Engineer: The target is an HTH marR-type domain-containing protein from Pseudomonadota.

Target sequence: MASAKRKPTAGSSGELLVLEEFLPYRLSILSNRVSRAIAARYAKTFDLTIPEWRIIAVLGRRPGLTAKEVAEATEMDKVAVSRAVGKLVESRRVAARADRDDARRQILSLTAQGESVHARIAPIALESEQRLVAALDKREREQLDDLLDRLLDTAKGL

Starting minibinder: SVTAEEARRAFQIYFYVDGASLGDFIEALERNESSLTPEERALYRRLDRLLDRYGDAAKPLFEELFEENPDVGQRLLAIFEAS

Predicted structure:
């Protein structure tokens, strides 16, 4: 029995959006599942949420950012960042200080406690990444890195 | 009434395709918390805890809650759209 053919209709109706084939959706699902899997390994032990860990991870490499700059660098939800910064300051894992050149800017950095948390979680995150990419060989990992960089650059123009 | 499948599809379009912010959605509900029905407030509080815990990684869990509570989820979206 021959399979039924379906003719796409241009100009009078849009193309069907098959969400499971839509790249932004697929990337979001992948990222969300990985983030929750990693969090299952640190959240209770360190009393941290995913947004809190991401802020610690960013500041561990790039201290001296504002909350806005953190949100921009990570593409995180601004509300989630604001709430997480507040909790990290309250728990003394992040320090906020006024910028000497603009007192309205709050500059964020890790405290000694925050740096200790970063050092203890980073191996968990890196090991989890290794398990994720184990299905890919070295060439595939390099290609993936290149493709991600190219898509990120293209996304700037959207 | 809204079916679970319709609620799932609406959630996917709104938050995955159109790029609506989970944080903006939750803050809109927070600003309107006193006017929420008991059922709406219960779902809002579950969603709020998920956002706190997971940030953007909460999207699949929000989706599941909308599927489980299709009519209430739709009413919460209407509050967001009006804000």

Analyst: All structures and binding outcomes here are predictions, with no experiments behind them.

Engineer: What happens with D52N in the binder's helix 3 and L61F in helix 4?

Analyst: Predicted affinity is lower, so the start remains the working design. Binder Asp52 forms salt bridges with target Arg83 and Lys87, while Leu61 only grazes target Arg36. The variant cannot be placed reliably on the target. Removing the charge is a plausible cause, but Phe61 may contribute.

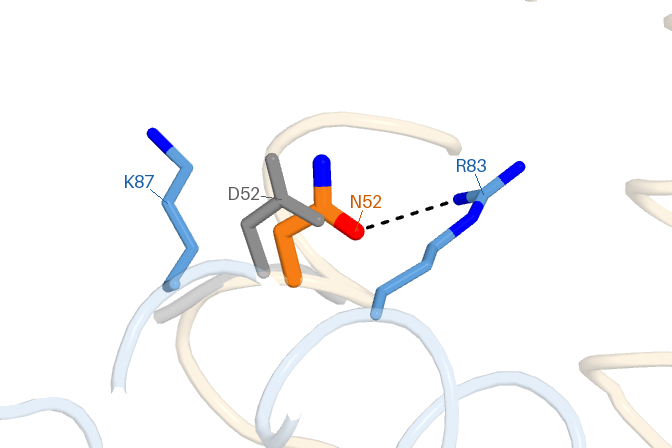
D52N beside target Arg83 and Lys87, with the old side chain gray, the new one orange and target residues blue. In every panel, a dashed line is a polar contact in that particular model; the description keeps to bonds found in a majority of the models.

Engineer: How about L51Y in helix 3 with A57D in helix 4?

Analyst: The modelled interface improves, and both replacements enter the working design. Leu51 hardly reaches the target, whereas Tyr51 lies against target Val79, Ala80 and Arg83 and hydrogen-bonds to Asp77 and the Ala80 backbone. Asp57 keeps alanine's contacts with target Asn32 and Arg36, adding packing against Ile50 and a salt bridge to Arg54. Binder Pro60 also gains contact with target Ile29. Tyrosine's reach and hydroxyl seem to suit one site and aspartate's charge the other, though their contributions cannot be separated.

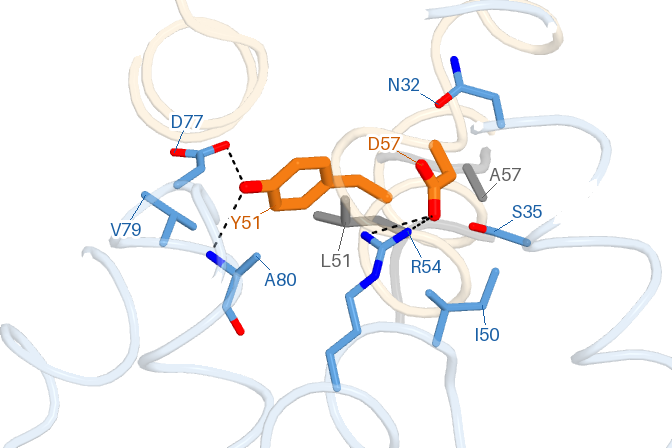
L51Y and A57D with target Asn32, Ile50, Arg54, Asp77, Val79 and Ala80.

Engineer: And K59V with L61Y, both in helix 4?

Analyst: The prediction is about level, so neither is kept. Val59 gives up lysine's marginal contact with target Asn32. Tyr61 rests against target Arg36, and binder Asp56 gains a hydrogen bond to the target's Asp77 backbone. However, binder Asp57 loses its backbone hydrogen bond to Arg36 and Pro60 loses its packing, so gains and losses may cancel.

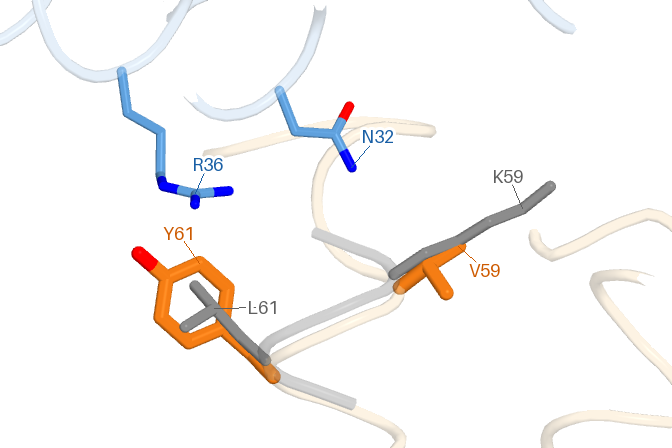
K59V and L61Y near target Asn32 and Arg36.

Engineer: What about P60W in helix 4, plus S83Y at the binder's C-terminus?

Analyst: Predicted affinity is essentially unchanged, and the working design stands. Trp60 keeps proline's contact with target Ile29 and trades Asn32 for Arg36, while binder Asp57 loses its backbone hydrogen bond to that arginine. The extra bulk seems only to rearrange contacts. Binder position 83 has no stable partner either way.

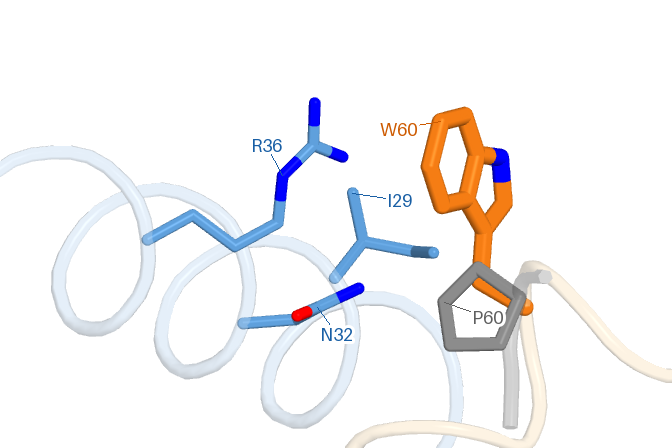
P60W with target Ile29, Asn32 and Arg36.

Engineer: What does D52W do alone?

Analyst: It is predicted to weaken binding greatly and is dropped. The design has no dependable bound arrangement to inspect. Both tryptophan and asparagine remove the charge that pairs with target Arg83 and Lys87, which suggests that this basic patch needs an acidic partner.

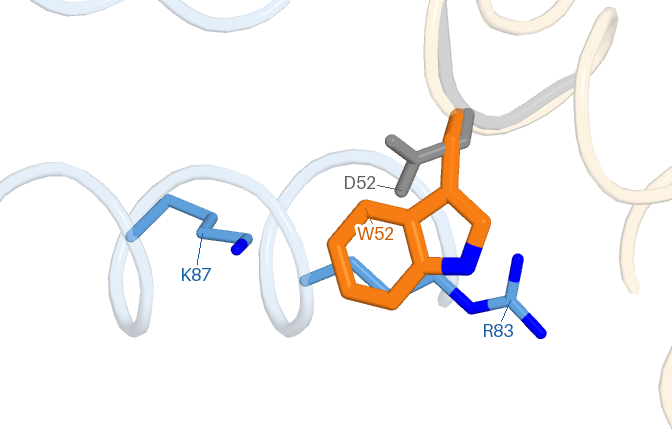
D52W beside target Arg83 and Lys87.

Engineer: How do F80Y and E81S in helix 5 fare?

Analyst: They come out about even in the prediction and are not carried forward. Neither position holds a lasting contact with the target before or after. Elsewhere, binder Asp56 no longer sits close to the like-charged target Asp77, without evident benefit.

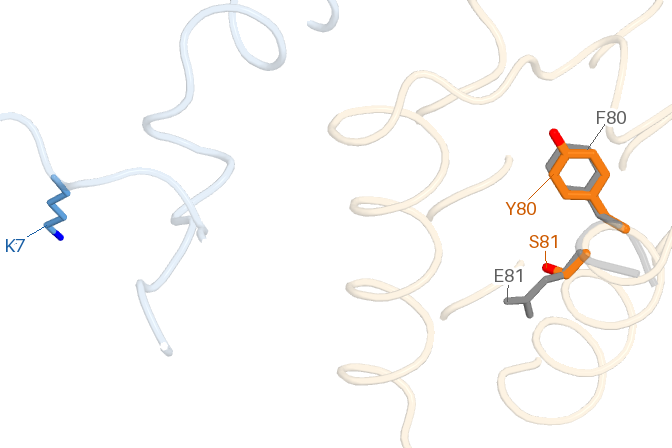
F80Y and E81S with target Lys7.

Engineer: What about D56S in helix 4 with Q74A in helix 5?

Analyst: Predicted affinity is higher, and this becomes the working design. Asp56 puts a negative charge near target Asp77, whereas neutral Ser56 just brushes target Asn32. Binder Ser21 loses its hydrogen bond to Asp77, and position 74 has no steady partner in either form. Relief of repulsion is plausible but uncertain: the replacements come together, and the previous design separates those charges without a gain.

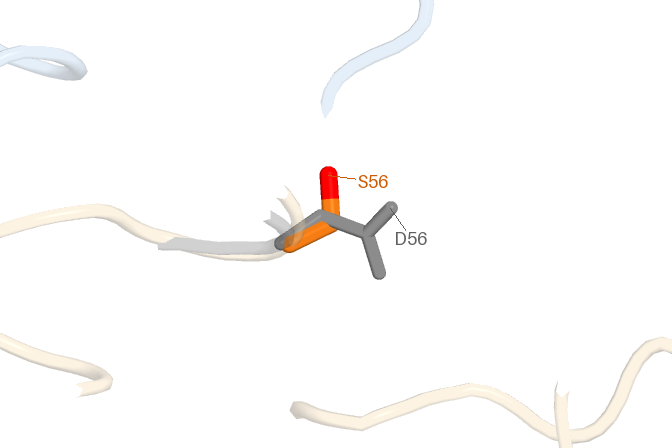
D56S, with no target residue close enough to be drawn.

Engineer: What follows from Y51I?

Analyst: The modelled interface deteriorates sharply, so Tyr51 stays. With isoleucine, the binder's placement becomes uncertain. This shorter, branched side chain cannot supply tyrosine's hydrogen bonds to target Asp77 and Ala80, and probably cannot span Val79 to Arg83 as the ring does. That fits leucine's scant contact here at the start.

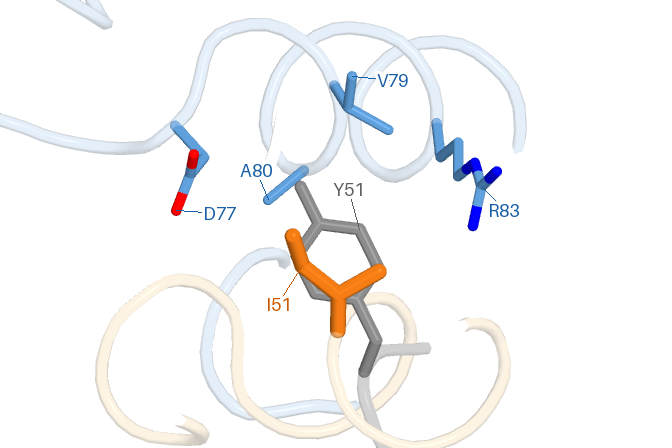
Y51I with target Asp77, Val79, Ala80 and Arg83.

Engineer: And G23A in helix 2 together with S56D?

Analyst: That design comes out far behind in the prediction and is discarded. Ala23 presses against target Asp77 and Val79, which glycine only skims, and Asp56 brings back the like charge near Asp77. Binder Ser21 regains its hydrogen bond, but Tyr51 loses both of its own and its contact with Val79. The added methyl may crowd out the tyrosine, the repulsion may disturb it, or both.

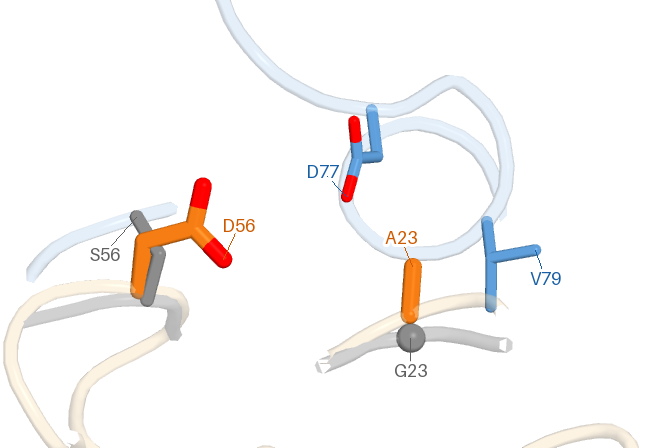
G23A and S56D near target Asp77 and Val79.

Engineer: What about I26K in helix 2 and E63D in helix 4?

Analyst: They are expected to hurt badly, and neither is retained. In the working design, Ile26 lies at the edge of target Arg83 and Glu63 hydrogen-bonds to target Tyr25. The variant yields no trustworthy complex. Lysine might repel the arginine, and the shorter aspartate might fail to reach the tyrosine.

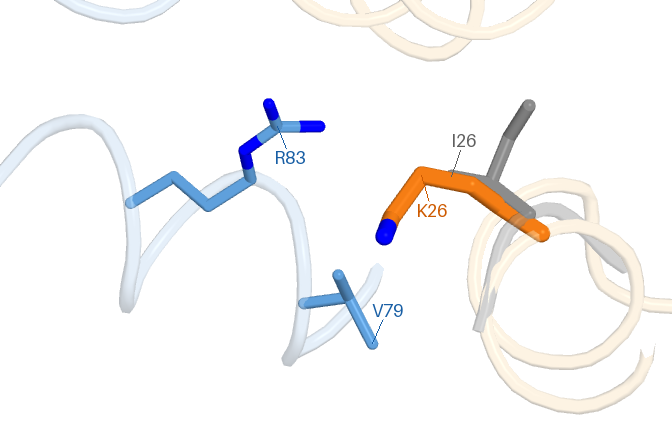
I26K with target Val79 and Arg83.

Engineer: How does E30R in helix 2 do with D48E in helix 3?

Analyst: Predicted affinity is lower, leaving the working design as it is. Glu30 has little contact with target Arg83, but Arg30 sets a positive charge beside it. Glu48 preserves the salt bridge to Arg83, and binder Glu27 adds another. Yet binder Tyr51 loses its packing there, and Asp52 loses its bridge to target Lys87. The new pairing apparently cannot make up for the disturbed network.

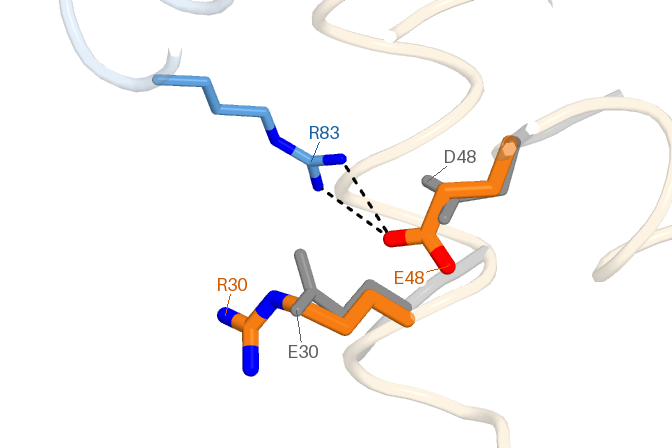
E30R and D48E around target Arg83.

Engineer: And Q12F in helix 1 with D57V?

Analyst: The modelled interface deteriorates, so both are set aside. Phe12 extends glutamine's contact with target Leu19 to Leu17, Phe22 and Tyr25. Val57 still nestles against the target, but lacks aspartate's salt bridge to Arg54 and hydrogen bonds to Ser35 and Arg36. Those polar losses may outweigh the added packing, although the effect of Phe12 alone is unknown.

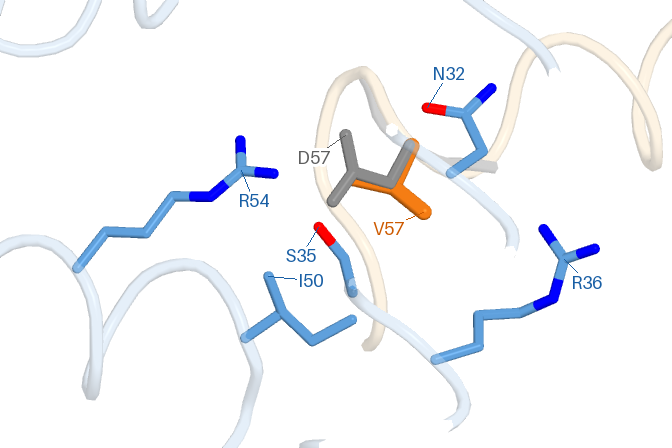
D57V among target Asn32, Ser35, Arg36, Ile50 and Arg54.

Engineer: What about L50A in helix 3 with D57A?

Analyst: The pair is predicted to weaken binding and is not kept. Binder position 50 makes no persistent target contact either way, though it could matter to the fold. Ala57 retains contacts with target Asn32 and Arg36 but loses Ser35 and Arg54. Binder Pro60 also loses its packing against target Ile29, and Glu63 its bond to Tyr25, while Ser21 regains its bond to Asp77. As with valine, the missing carboxylate is a likely cause.

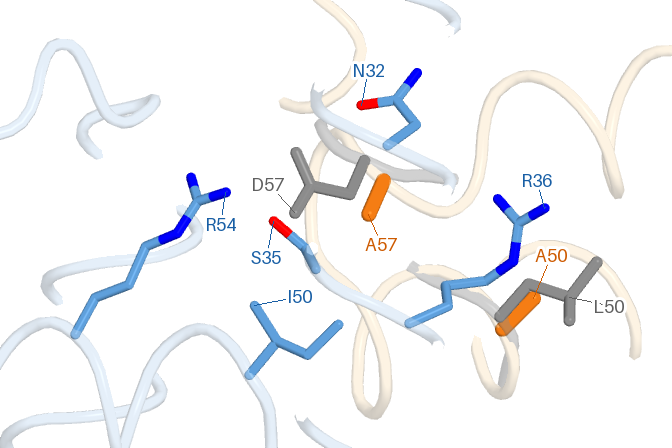
L50A and D57A with target Asn32, Ser35, Arg36, Ile50 and Arg54.

Engineer: How do R9V in helix 1 and D48L compare?

Analyst: They come out behind in the prediction, and the working design holds. Arg9 leans on target Leu16, while Val9 finds no regular partner. Leu48 cannot form aspartate's salt bridge to target Arg83. Binder Ser56 gains a hydrogen bond to target Asp77, but Glu63 loses its own to Tyr25. Either replacement could be responsible.

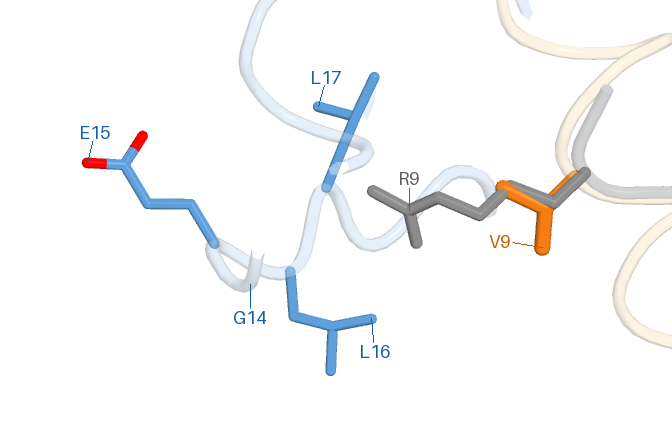
R9V near target Gly14, Glu15, Leu16 and Leu17.

Engineer: What does P60D do?

Analyst: Predicted affinity is much higher, and the replacement joins the working design. Proline simply rests against target Ile29 and Asn32. Asp60 keeps the Ile29 contact, hydrogen-bonds to Asn32 and forms a salt bridge with Arg36, while binder Asp57 gains packing against target Ile50. Tryptophan also reaches Arg36 without a gain, so complementary charge and hydrogen bonding probably matter more here than size.

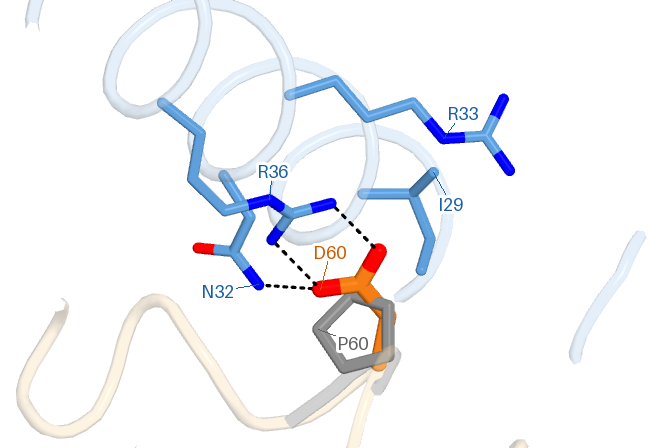
P60D with target Ile29, Asn32, Arg33 and Arg36.

Engineer: Which design is best overall?

Analyst: The one carrying L51Y, D56S, A57D, P60D and Q74A. It comes out far ahead of the start in the prediction, with a confidently modelled interface.

Final sequence: SVTAEEARRAFQIYFYVDGASLGDFIEALERNESSLTPEERALYRRLDRLYDRYGSDAKDLFEELFEENPDVGARLLAIFEAS

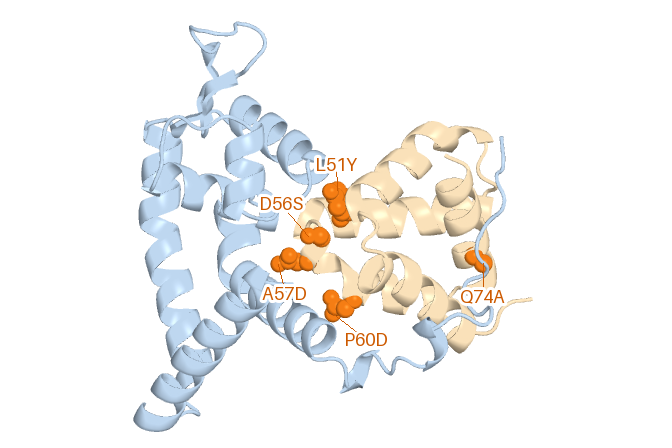
The final complex, with the target pale blue, the binder pale orange and side chains that differ from the start as orange spheres.

Engineer: So what does this target want from a binder?

Analyst: The predictions favor acidic side chains on helices 3 and 4 facing the target's basic residues: Asp48 with Arg83, Asp52 with Arg83 and Lys87, Asp57 with Arg54, and Asp60 with Arg36. They also favor tyrosine at binder position 51, where it both packs and hydrogen-bonds. Around these, binder Tyr54 lies against target Arg36 and Ile50, while binder Tyr16 and Glu63 meet target Tyr25.

On the weaker evidence of paired replacements, they favor keeping glycine at binder position 23 and a neutral residue at 56, and avoiding positive charge at 26 and 30, near target Arg83. Above all, they argue against exchanging the binder's salt-bridging aspartates or Tyr51 for purely hydrophobic contact.